The target is ribosomal protein L7Ae from Eubacterium.

Target sequence: MNSNISFLGIITKAGKVVSGDESVLDTIRSGKAKLVLVASDASDNTIKKYTDKCSYYKVDIKVVSTKEELGMLTGTSIRAVVAIVDENMANTLKSKIEKV

Starting nanobody (VHH), numbered sequentially rather than by an antibody scheme: QVQLQESGGGLVQAGGSLRLSCTYSGQKSRILEMGWFRQAPGKERETVATIFEVTGPTQYADAVKGRFTISRDNAKDTVYLEMNSLKPEDTAVYYCASLGRGSPGAYFSNWGQGTQVTVSS

Predicted complex (target, then binder):
Amino acid sequence: MNSNISFLGIITKAGKVVSGDESVLDTIRSGKAKLVLVASDASDNTIKKYTDKCSYYKVDIKVVSTKEELGMLTGTSIRAVVAIVDENMANTLKSKIEKV
Amino acid sequence: QVQLQESGGGLVQAGGSLRLSCTYSGQKSRILEMGWFRQAPGKERETVATIFEVTGPTQYADAVKGRFTISRDNAKDTVYLEMNSLKPEDTAVYYCASLGRGSPGAYFSNWGQGTQVTVSS
Repeated sequence: MNSNISFLGIITKAGKVVSGDESVLDTIRSGKAKLVLVASDASDNTIKKYTDKCSYYKVDIKVVSTKEELGMLTGTSIRAVVAIVDENMANTLKSKIEKV
Repeated sequence: QVQLQESGGGLVQAGGSLRLSCTYSGQKSRILEMGWFRQAPGKERETVATIFEVTGPTQYADAVKGRFTISRDNAKDTVYLEMNSLKPEDTAVYYCASLGRGSPGAYFSNWGQGTQVTVSS
């Protein structure tokens, strides 16, 4: 896999990814989330939910990729939302996303 | 497919202002985020500002914060970049781009042809 978010796989191997709806919400509310990714093929309701939550708790969020790709990079088949809990790795991934 | 057309570039004196426009057409429901990017001679293309089409949050590069404003007019299918307090280092080709739903990675995949902005001292 050769996309500009493939570094997420490395973050997963480091044990620094939280996935799943309830777990990600808890991670956002507790201040542990450093970057949230929401799949761009998630429903509008899901995208709005996490953009609003991240705005309220001042957590960086990107709406990118697909549920299939996020799932594969985090060790499952399909995943709509994930959170990164390591600040340095989150910043590295952000810079890779923002490089055009 | 989404088609993008930039306009509003030109030559302006340092300290001046310019407004860029990007009209988009095609399948609007596929657009998740719009952005302005720029490429100066000999440099890599860089992000200037982005805006989520549905929810509205904006993001800016540090170099342009407080000087540039991204906005949209959904009635005209247009995204704007208001550029104030322009500096010679803002000289670049400015591109409009869109990020669509359901593509792997995090790529802005539809690009305009660009509009030249030249800021003279």

All structures and effects on binding described here are computed predictions, not measurements.

The first mutant carries Ser103Arg and Gly105His in the binder's CDR3, and predicted affinity is essentially unchanged. The starting design cannot be placed reliably on the target, so there are no earlier contacts to compare. In the mutant, His105 rests against target Ser3 and hydrogen-bonds to Glu69, while Arg103 only grazes target Ser40 and Ser65. These contacts bring no clear benefit, and the starting design remains the incumbent, the best design so far.

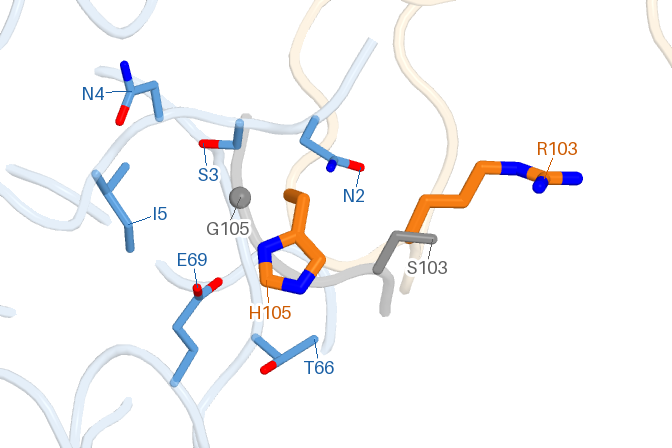
Ser103Arg and Gly105His near target Ser3, Thr66 and Glu69, with old side chains in gray, new ones in orange and target residues in blue. Throughout, dashed lines are the polar contacts of just the one model drawn; a bond that most other predictions lack is treated as absent in the text.

With Pro104Leu and Tyr107Phe, also in CDR3, predicted affinity decreases. One mutation removes a ring that restrains the loop's backbone, and the other removes an aromatic hydroxyl. Neither the incumbent nor the mutant has a dependable binding mode, so contacts cannot explain the decline. Both mutations are dropped.

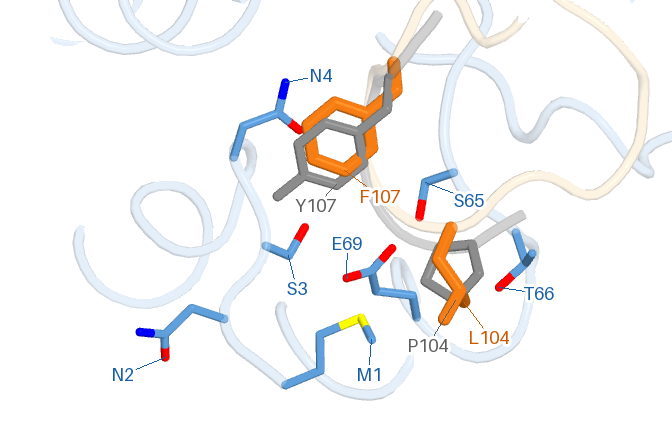
Pro104Leu and Tyr107Phe, with target Met1 to Asn4, Ser65, Thr66 and Glu69.

Ala106Ile and Tyr107Trp enlarge neighbouring CDR3 side chains, and predicted affinity increases greatly. The nanobody now takes up a defined position. Trp107 lies against target Lys62, Val64, Ile97, Glu98 and Val100, whereas Ile106 only brushes target Ser65. A broad indole ring suits this patch of branched hydrophobic residues and the aliphatic stems of lysine and glutamate. The contacts suggest a role for the tryptophan, but this mutant does not separate the two changes. It becomes the incumbent.

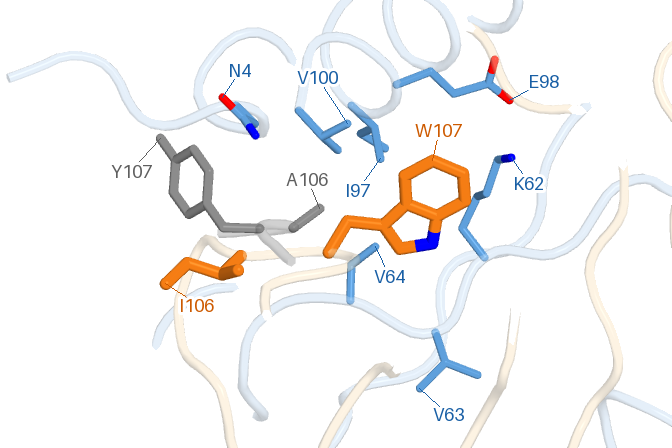
Ala106Ile and Tyr107Trp beside target Lys62, Val64, Ile97, Glu98 and Val100.

Pairing Leu99Gln with Trp107Tyr in CDR3 sharply decreases predicted affinity. Binder Leu99 sits against target Val63, and the polar glutamine keeps only a faint touch there. Tyr107 retains much of the tryptophan's patch and hydrogen-bonds to target Lys62, but no longer reaches target Val100, which binder Arg45 now contacts. A backbone-to-backbone hydrogen bond between binder Gly102 and target Ser40 also goes. Poorer hydrophobic coverage at either mutated site could be responsible, and the incumbent stays.

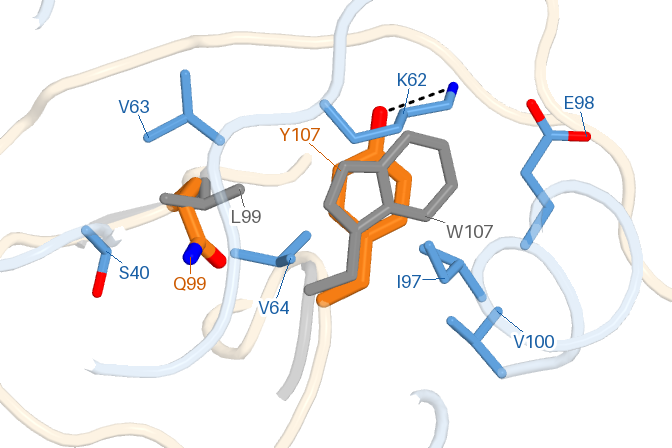
Leu99Gln and Trp107Tyr, with target Ser40, Lys62 to Val64, Ile97 and Val100.

The next mutant combines Phe52Pro in CDR2 with Gly102Asn in CDR3, and predicted affinity decreases steeply. In the incumbent, Phe52 covers target Thr51, Ile61 and Val63, where a helix meets a strand, and the Gly102 backbone hydrogen-bonds to target Ser40. The mutant has no reliable placement. Losing the aromatic ring or restricting either loop's backbone might account for that, and neither mutation is kept.

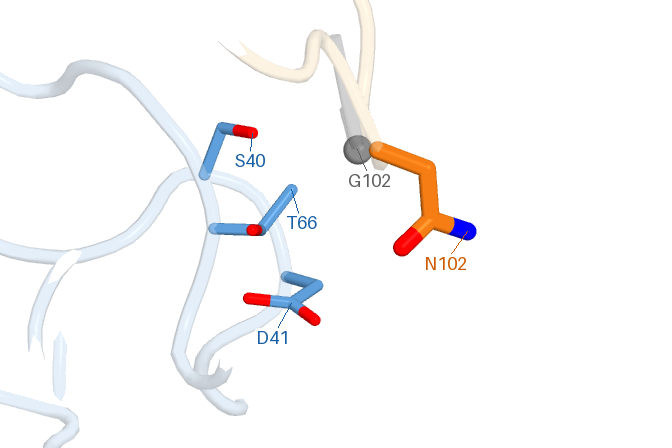
Gly102Asn beside target Ser40, Asp41 and Thr66.

Gly102Ala on its own decreases predicted affinity. The alanine's backbone still hydrogen-bonds to target Ser40, although the bond between the two main chains is lost. New backbone bonds join binder Ser103 to target Ser65 and binder Gly105 to target Asn4. This exchange does not clearly explain the result, but it suggests that even a methyl group shifts the loop. Gly102 is retained.

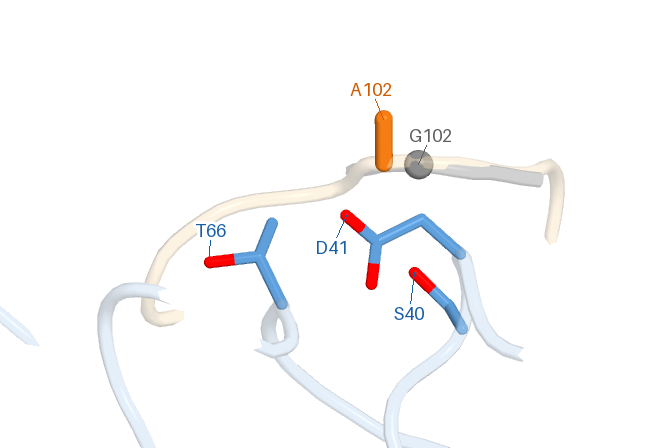
Gly102Ala with target Ser40, Asp41 and Thr66.

When Arg30Ser in CDR1 accompanies Pro57Val in CDR2, predicted affinity increases. Binder position 30 makes no consistent contact with the target before or after. Pro57 touches target Thr51 and Ser55, while Val57 keeps only Ser55, and the main-chain pairing of binder Gly102 with target Ser40 disappears. The contacts therefore do not explain the gain, which might come from altered loop flexibility or charge. Both mutations pass into the new incumbent.

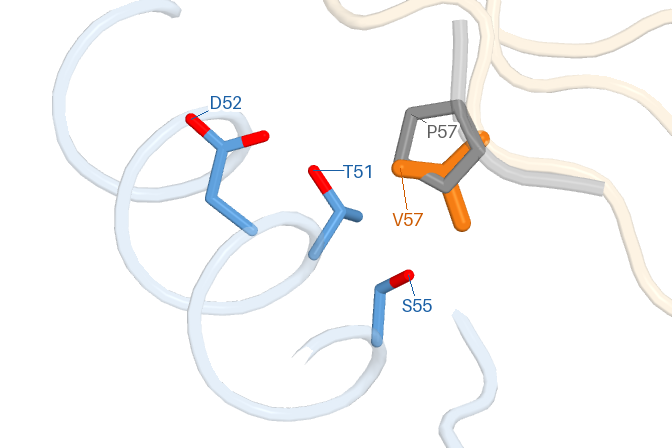
Pro57Val next to target Thr51, Asp52 and Ser55.

Gly105Lys and Phe108Leu in CDR3 bring a large decrease in predicted affinity. The Gly105 backbone hydrogen-bonds to target Ser65 and Glu69, but Lys105 finds no lasting partner. Binder position 108 stays marginal with either side chain. Framework Arg45 and Thr47 gain backbone bonds to target Val100 and Glu98, while binder Leu32, Phe52 and Thr55 lose interactions with target Ser40, Ile61 and Thr51, respectively. The whole nanobody appears to shift at the expense of its loop contacts, and the mutant is set aside.

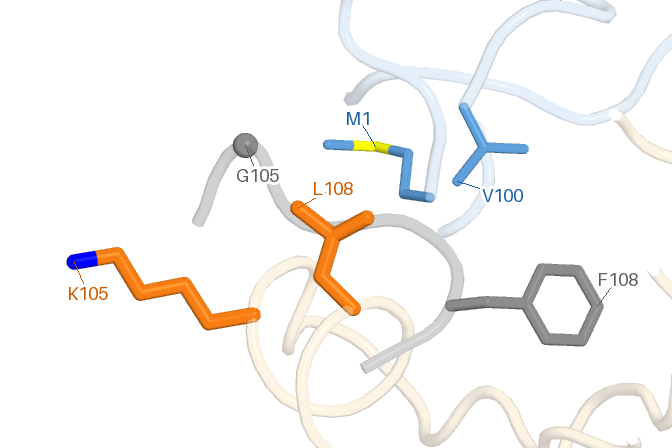
Gly105Lys and Phe108Leu with target Met1 and Val100, the old binder overlaid on the new pose.

Phe52Tyr and Val57Tyr put two tyrosines into CDR2, and predicted affinity decreases markedly. The incumbent has Phe52 against target Thr51, Ile61 and Val63, and Val57 against target Ser55, whereas the mutant settles into no trustworthy arrangement. A hydroxyl on a largely nonpolar patch or a bulky ring beside the helix could each interfere. The incumbent is unchanged.

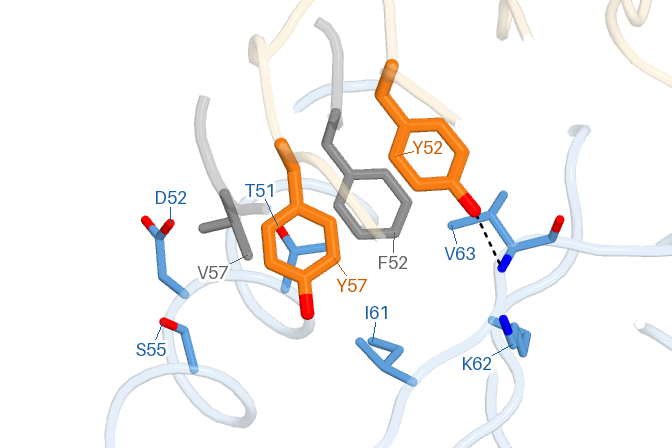
Phe52Tyr and Val57Tyr near target Thr51, Ser55, Ile61 and Val63.

The single CDR3 mutation Trp107Phe strongly decreases predicted affinity. In this incumbent, Trp107 spans target Lys62, Val64, Ile97, Glu98 and Val100 and hydrogen-bonds to the backbone of target Val63. Phenylalanine reaches only Ile97 and Glu98, and binder Val54 also loses contact with target Lys48. The smaller ring, which has no hydrogen-bond donor, apparently cannot bridge the target's strand and its C-terminal end. This isolates the value of Trp107, which is kept.

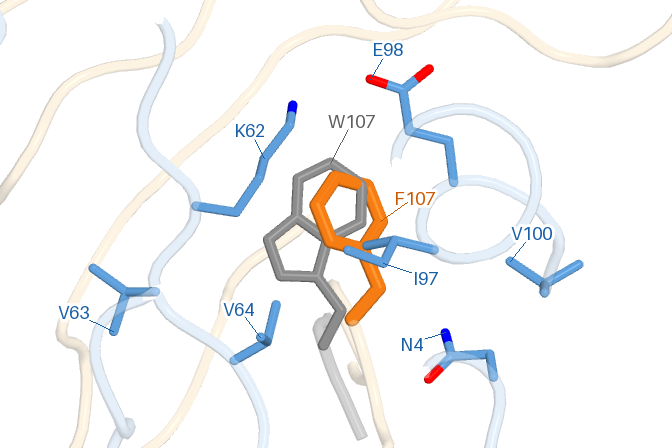
Trp107Phe among target Lys62, Val63, Val64, Ile97, Glu98 and Val100.

For Gly105Leu, alone in CDR3, predicted affinity decreases. Leucine gives up the glycine's backbone hydrogen bonds to target Ser65 and Glu69 and instead leans on target Asn2, bonding to it through the backbone. Binder Arg45 and Gly102 gain hydrogen bonds to target Val100 and Ser40, but binder Trp107 slips off Val100. The glycine's original arrangement seems to be worth more than these replacements, and the mutation is discarded.

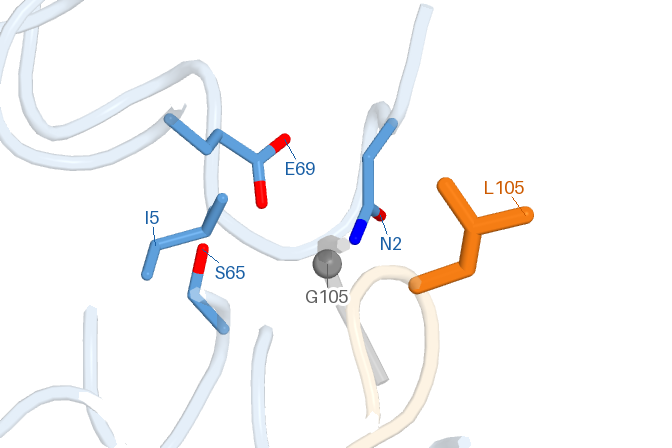
Gly105Leu with target Asn2, Ile5, Ser65 and Glu69.

Ser103Gln, in the same loop, leaves predicted affinity about level. Serine and glutamine both merely skim target Ser40, Ser65 and Thr66, so the longer side chain finds nothing new to hold. As with the earlier arginine, the side chain at this position seems to contribute little. The incumbent keeps Ser103.

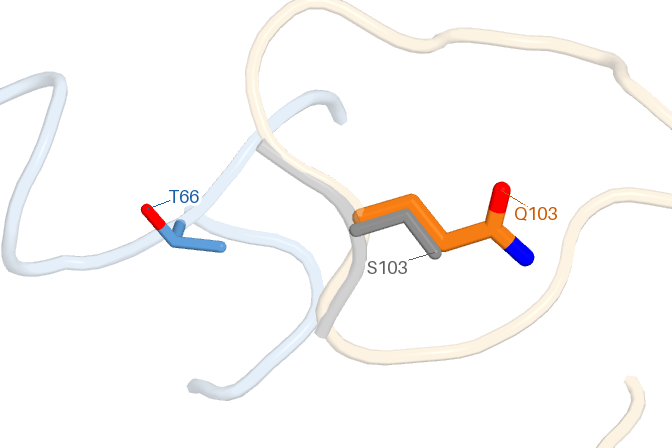
Ser103Gln beside target Thr66.

Phe52Val and Thr55Glu, both in CDR2, produce a large decrease in predicted affinity. In the incumbent, Thr55 lies against target Lys48 and hydrogen-bonds to target Thr51, beside the patch covered by binder Phe52. The mutant's position on the target is uncertain. Valine may be too short to replace the ring, and glutamate may be repelled by target Asp52 despite the nearby lysine. Neither is carried forward.

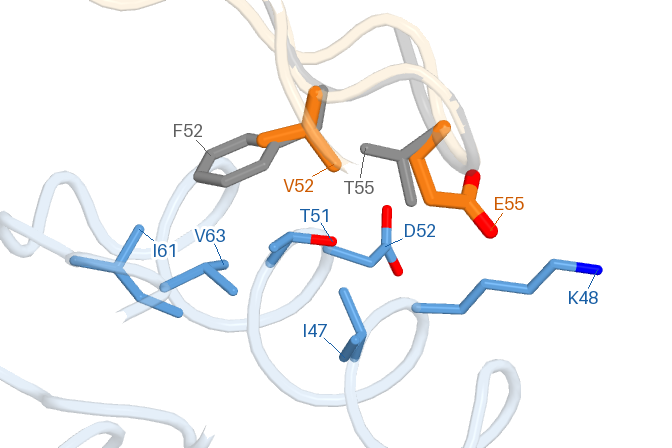
Phe52Val and Thr55Glu near target Lys48, Thr51, Asp52, Ile61 and Val63.

Val54Leu lengthens a CDR2 side chain by one carbon, and predicted affinity increases. Valine contacts target Lys48, whereas leucine settles against Asp44 and Ile47, nearer the start of the same target helix. The extra reach probably helps by giving this hydrophobic residue a nonpolar partner in Ile47. With no other mutation involved, the gain belongs to Leu54, and the mutant becomes the incumbent.

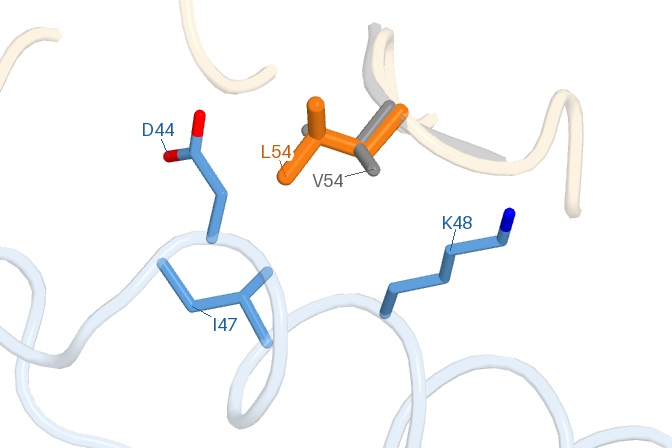
Val54Leu alongside target Asp44, Ile47 and Lys48.

With Phe52Tyr in CDR2 and Phe108Leu in CDR3, predicted affinity decreases sharply. Tyr52 stays on target Thr51 and Val63 but trades packing against Ile61 for a hydrogen bond to its backbone. Leu108 loses the phenylalanine's slight touch on target Val100. Binder Thr47, Gln59 and Ile106 lose hydrogen bonds to target Glu98, Ile61 and Ser65, respectively, while binder Gly102 and Ser103 gain bonds to target Ser40. The scattered losses appear to outweigh the gains, though neither mutation can be singled out. The incumbent stands.

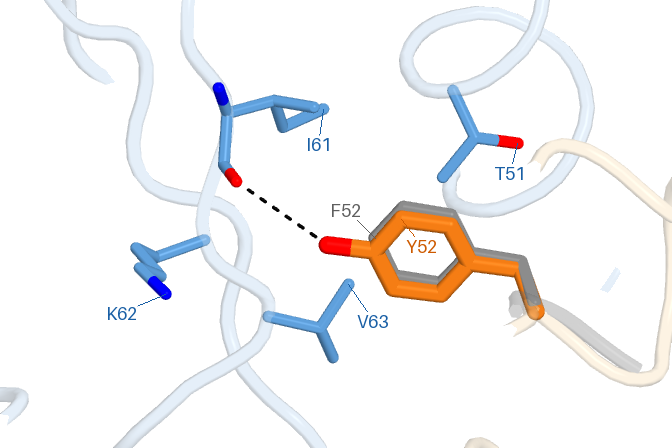
Phe52Tyr with target Thr51, Ile61, Lys62 and Val63.

Combining Phe52Tyr with the CDR3 mutation Gly105Ser decreases predicted affinity. Here Tyr52 keeps all the phenylalanine's packing partners and adds the bond to the backbone of target Ile61. Ser105, however, lacks the glycine's hydrogen bonds to target Ser65 and Glu69. Binder Arg101 also loses its bond to target Ala42, while binder Gly102 gains one to target Ser40. Trouble at position 105 would agree with the Gly105Leu result, but the tyrosine may share the cost. Both mutations are dropped.

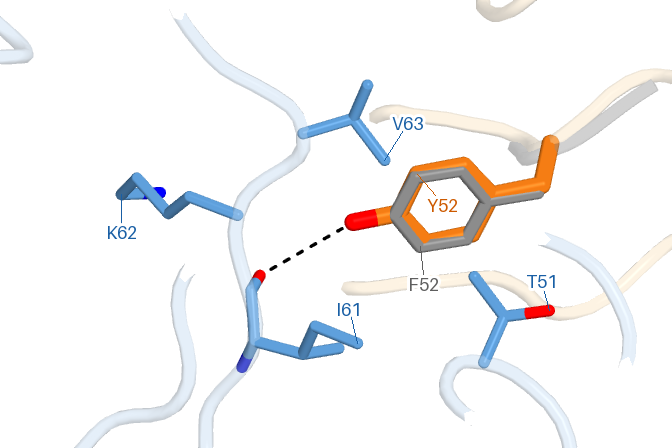
Phe52Tyr beside target Thr51 and Ile61 to Val63.

Thr55Ile in CDR2 and Arg101Phe in CDR3 replace polar side chains with hydrophobic ones, and predicted affinity decreases greatly. Thr55 touches target Lys48 and Asp52 and hydrogen-bonds to Thr51. Binder Arg101 forms a salt bridge with target Asp44 and bonds to the backbone of target Ser40 and Ala42. Neither new side chain can supply such polar interactions, which may be why no convincing complex emerges. The mutant is not adopted.

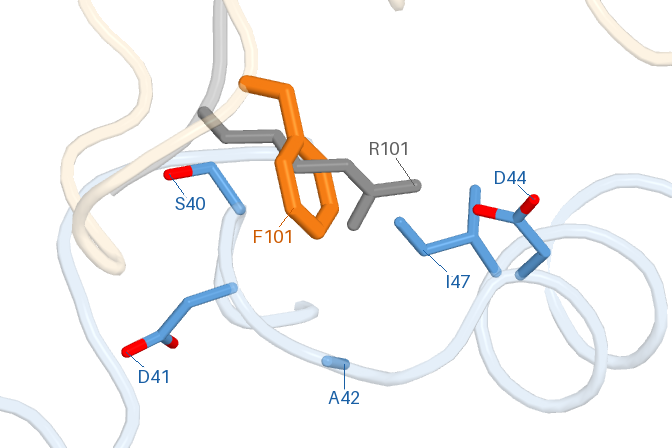
Arg101Phe near target Ser40, Ala42 and Asp44, with the mutant overlaid on the earlier design's pose.

When Phe52Leu in CDR2 is joined by Gly100Glu in CDR3, predicted affinity decreases steeply. Leu52 keeps the phenylalanine's contact with target Thr51 but falls short of Ile61 and Val63, and binder Glu100, like the glycine before it, only grazes target Ser40. Binder Thr55 loses its hold on target Thr51 and Asp52, and framework Thr47 loses its hydrogen bond to target Glu98. New backbone bonds from binder Ser103 and Gly105 to target Ser40 and Asn4, respectively, do not make up the difference. Leucine may be too small to span the target's helix and strand, though the added charge and bulk at binder position 100 could also contribute. The incumbent takes neither mutation.

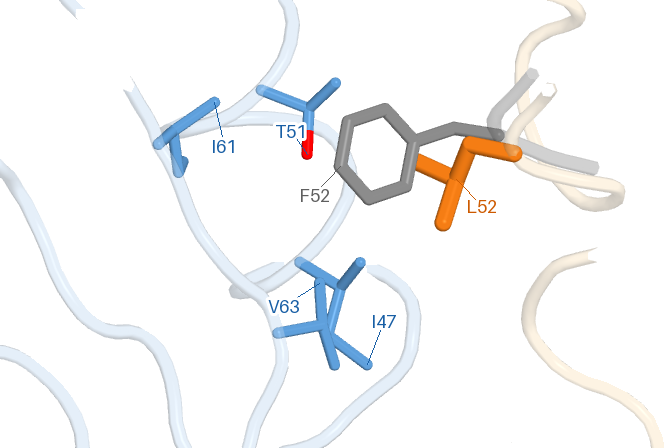
Phe52Leu with target Ile47, Thr51, Ile61 and Val63.

The best design overall is the Val54Leu mutant, which also carries Arg30Ser, Pro57Val, Ala106Ile and Tyr107Trp. Its predicted affinity is far higher than that of the start, and its interface is modelled with confidence.

Final nanobody: QVQLQESGGGLVQAGGSLRLSCTYSGQKSSILEMGWFRQAPGKERETVATIFELTGVTQYADAVKGRFTISRDNAKDTVYLEMNSLKPEDTAVYYCASLGRGSPGIWFSNWGQGTQVTVSS

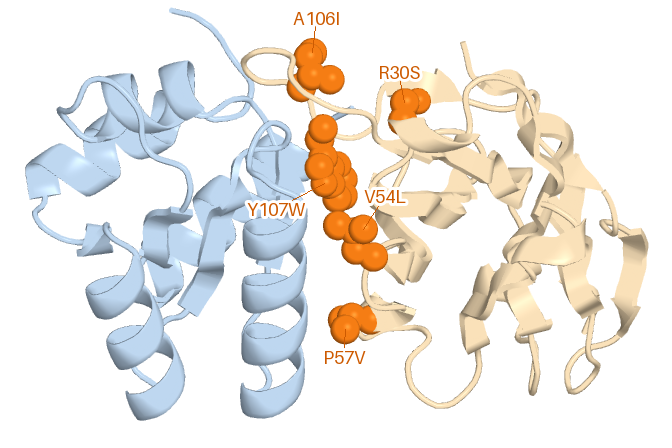
The whole final complex, with the target in pale blue, the binder in pale orange and side chains that differ from the start as orange spheres.

The predictions favor a binder that covers the target's Ile61 to Val64 strand and its neighbouring helices with hydrophobic side chains. The clearest preference is for tryptophan at binder position 107, large enough to reach from target Lys62 and Val64 to Ile97, Glu98 and Val100. At binder position 54, leucine reaches target Ile47 and is preferred to valine. Binder Phe52 and Leu99 both cover target Val63. Every mutant replacing either has lower predicted affinity, although each also carries a second mutation.

Around this core, the favored design keeps specific polar contacts: binder Arg101 with target Asp44, binder Thr55 with target Thr51, binder Gln59 with the backbone of target Ile61, and framework Thr47 with target Glu98. None of these is tested alone. CDR3 also engages through its main chain, with Gly102 bonding to target Ser40, Gly105 to target Ser65 and Glu69, and Ile106 to target Ser65.

Once this binding mode is established, the predictions argue against adding side chains at binder positions 102 and 105 or shrinking the ring at 107. More tentatively, they argue against replacing Phe52, even with tyrosine, and against making positions 55 and 101 hydrophobic. A longer polar side chain at 103 offers no evident gain, and new hydrogen bonds tend not to raise predicted affinity when they displace existing contacts.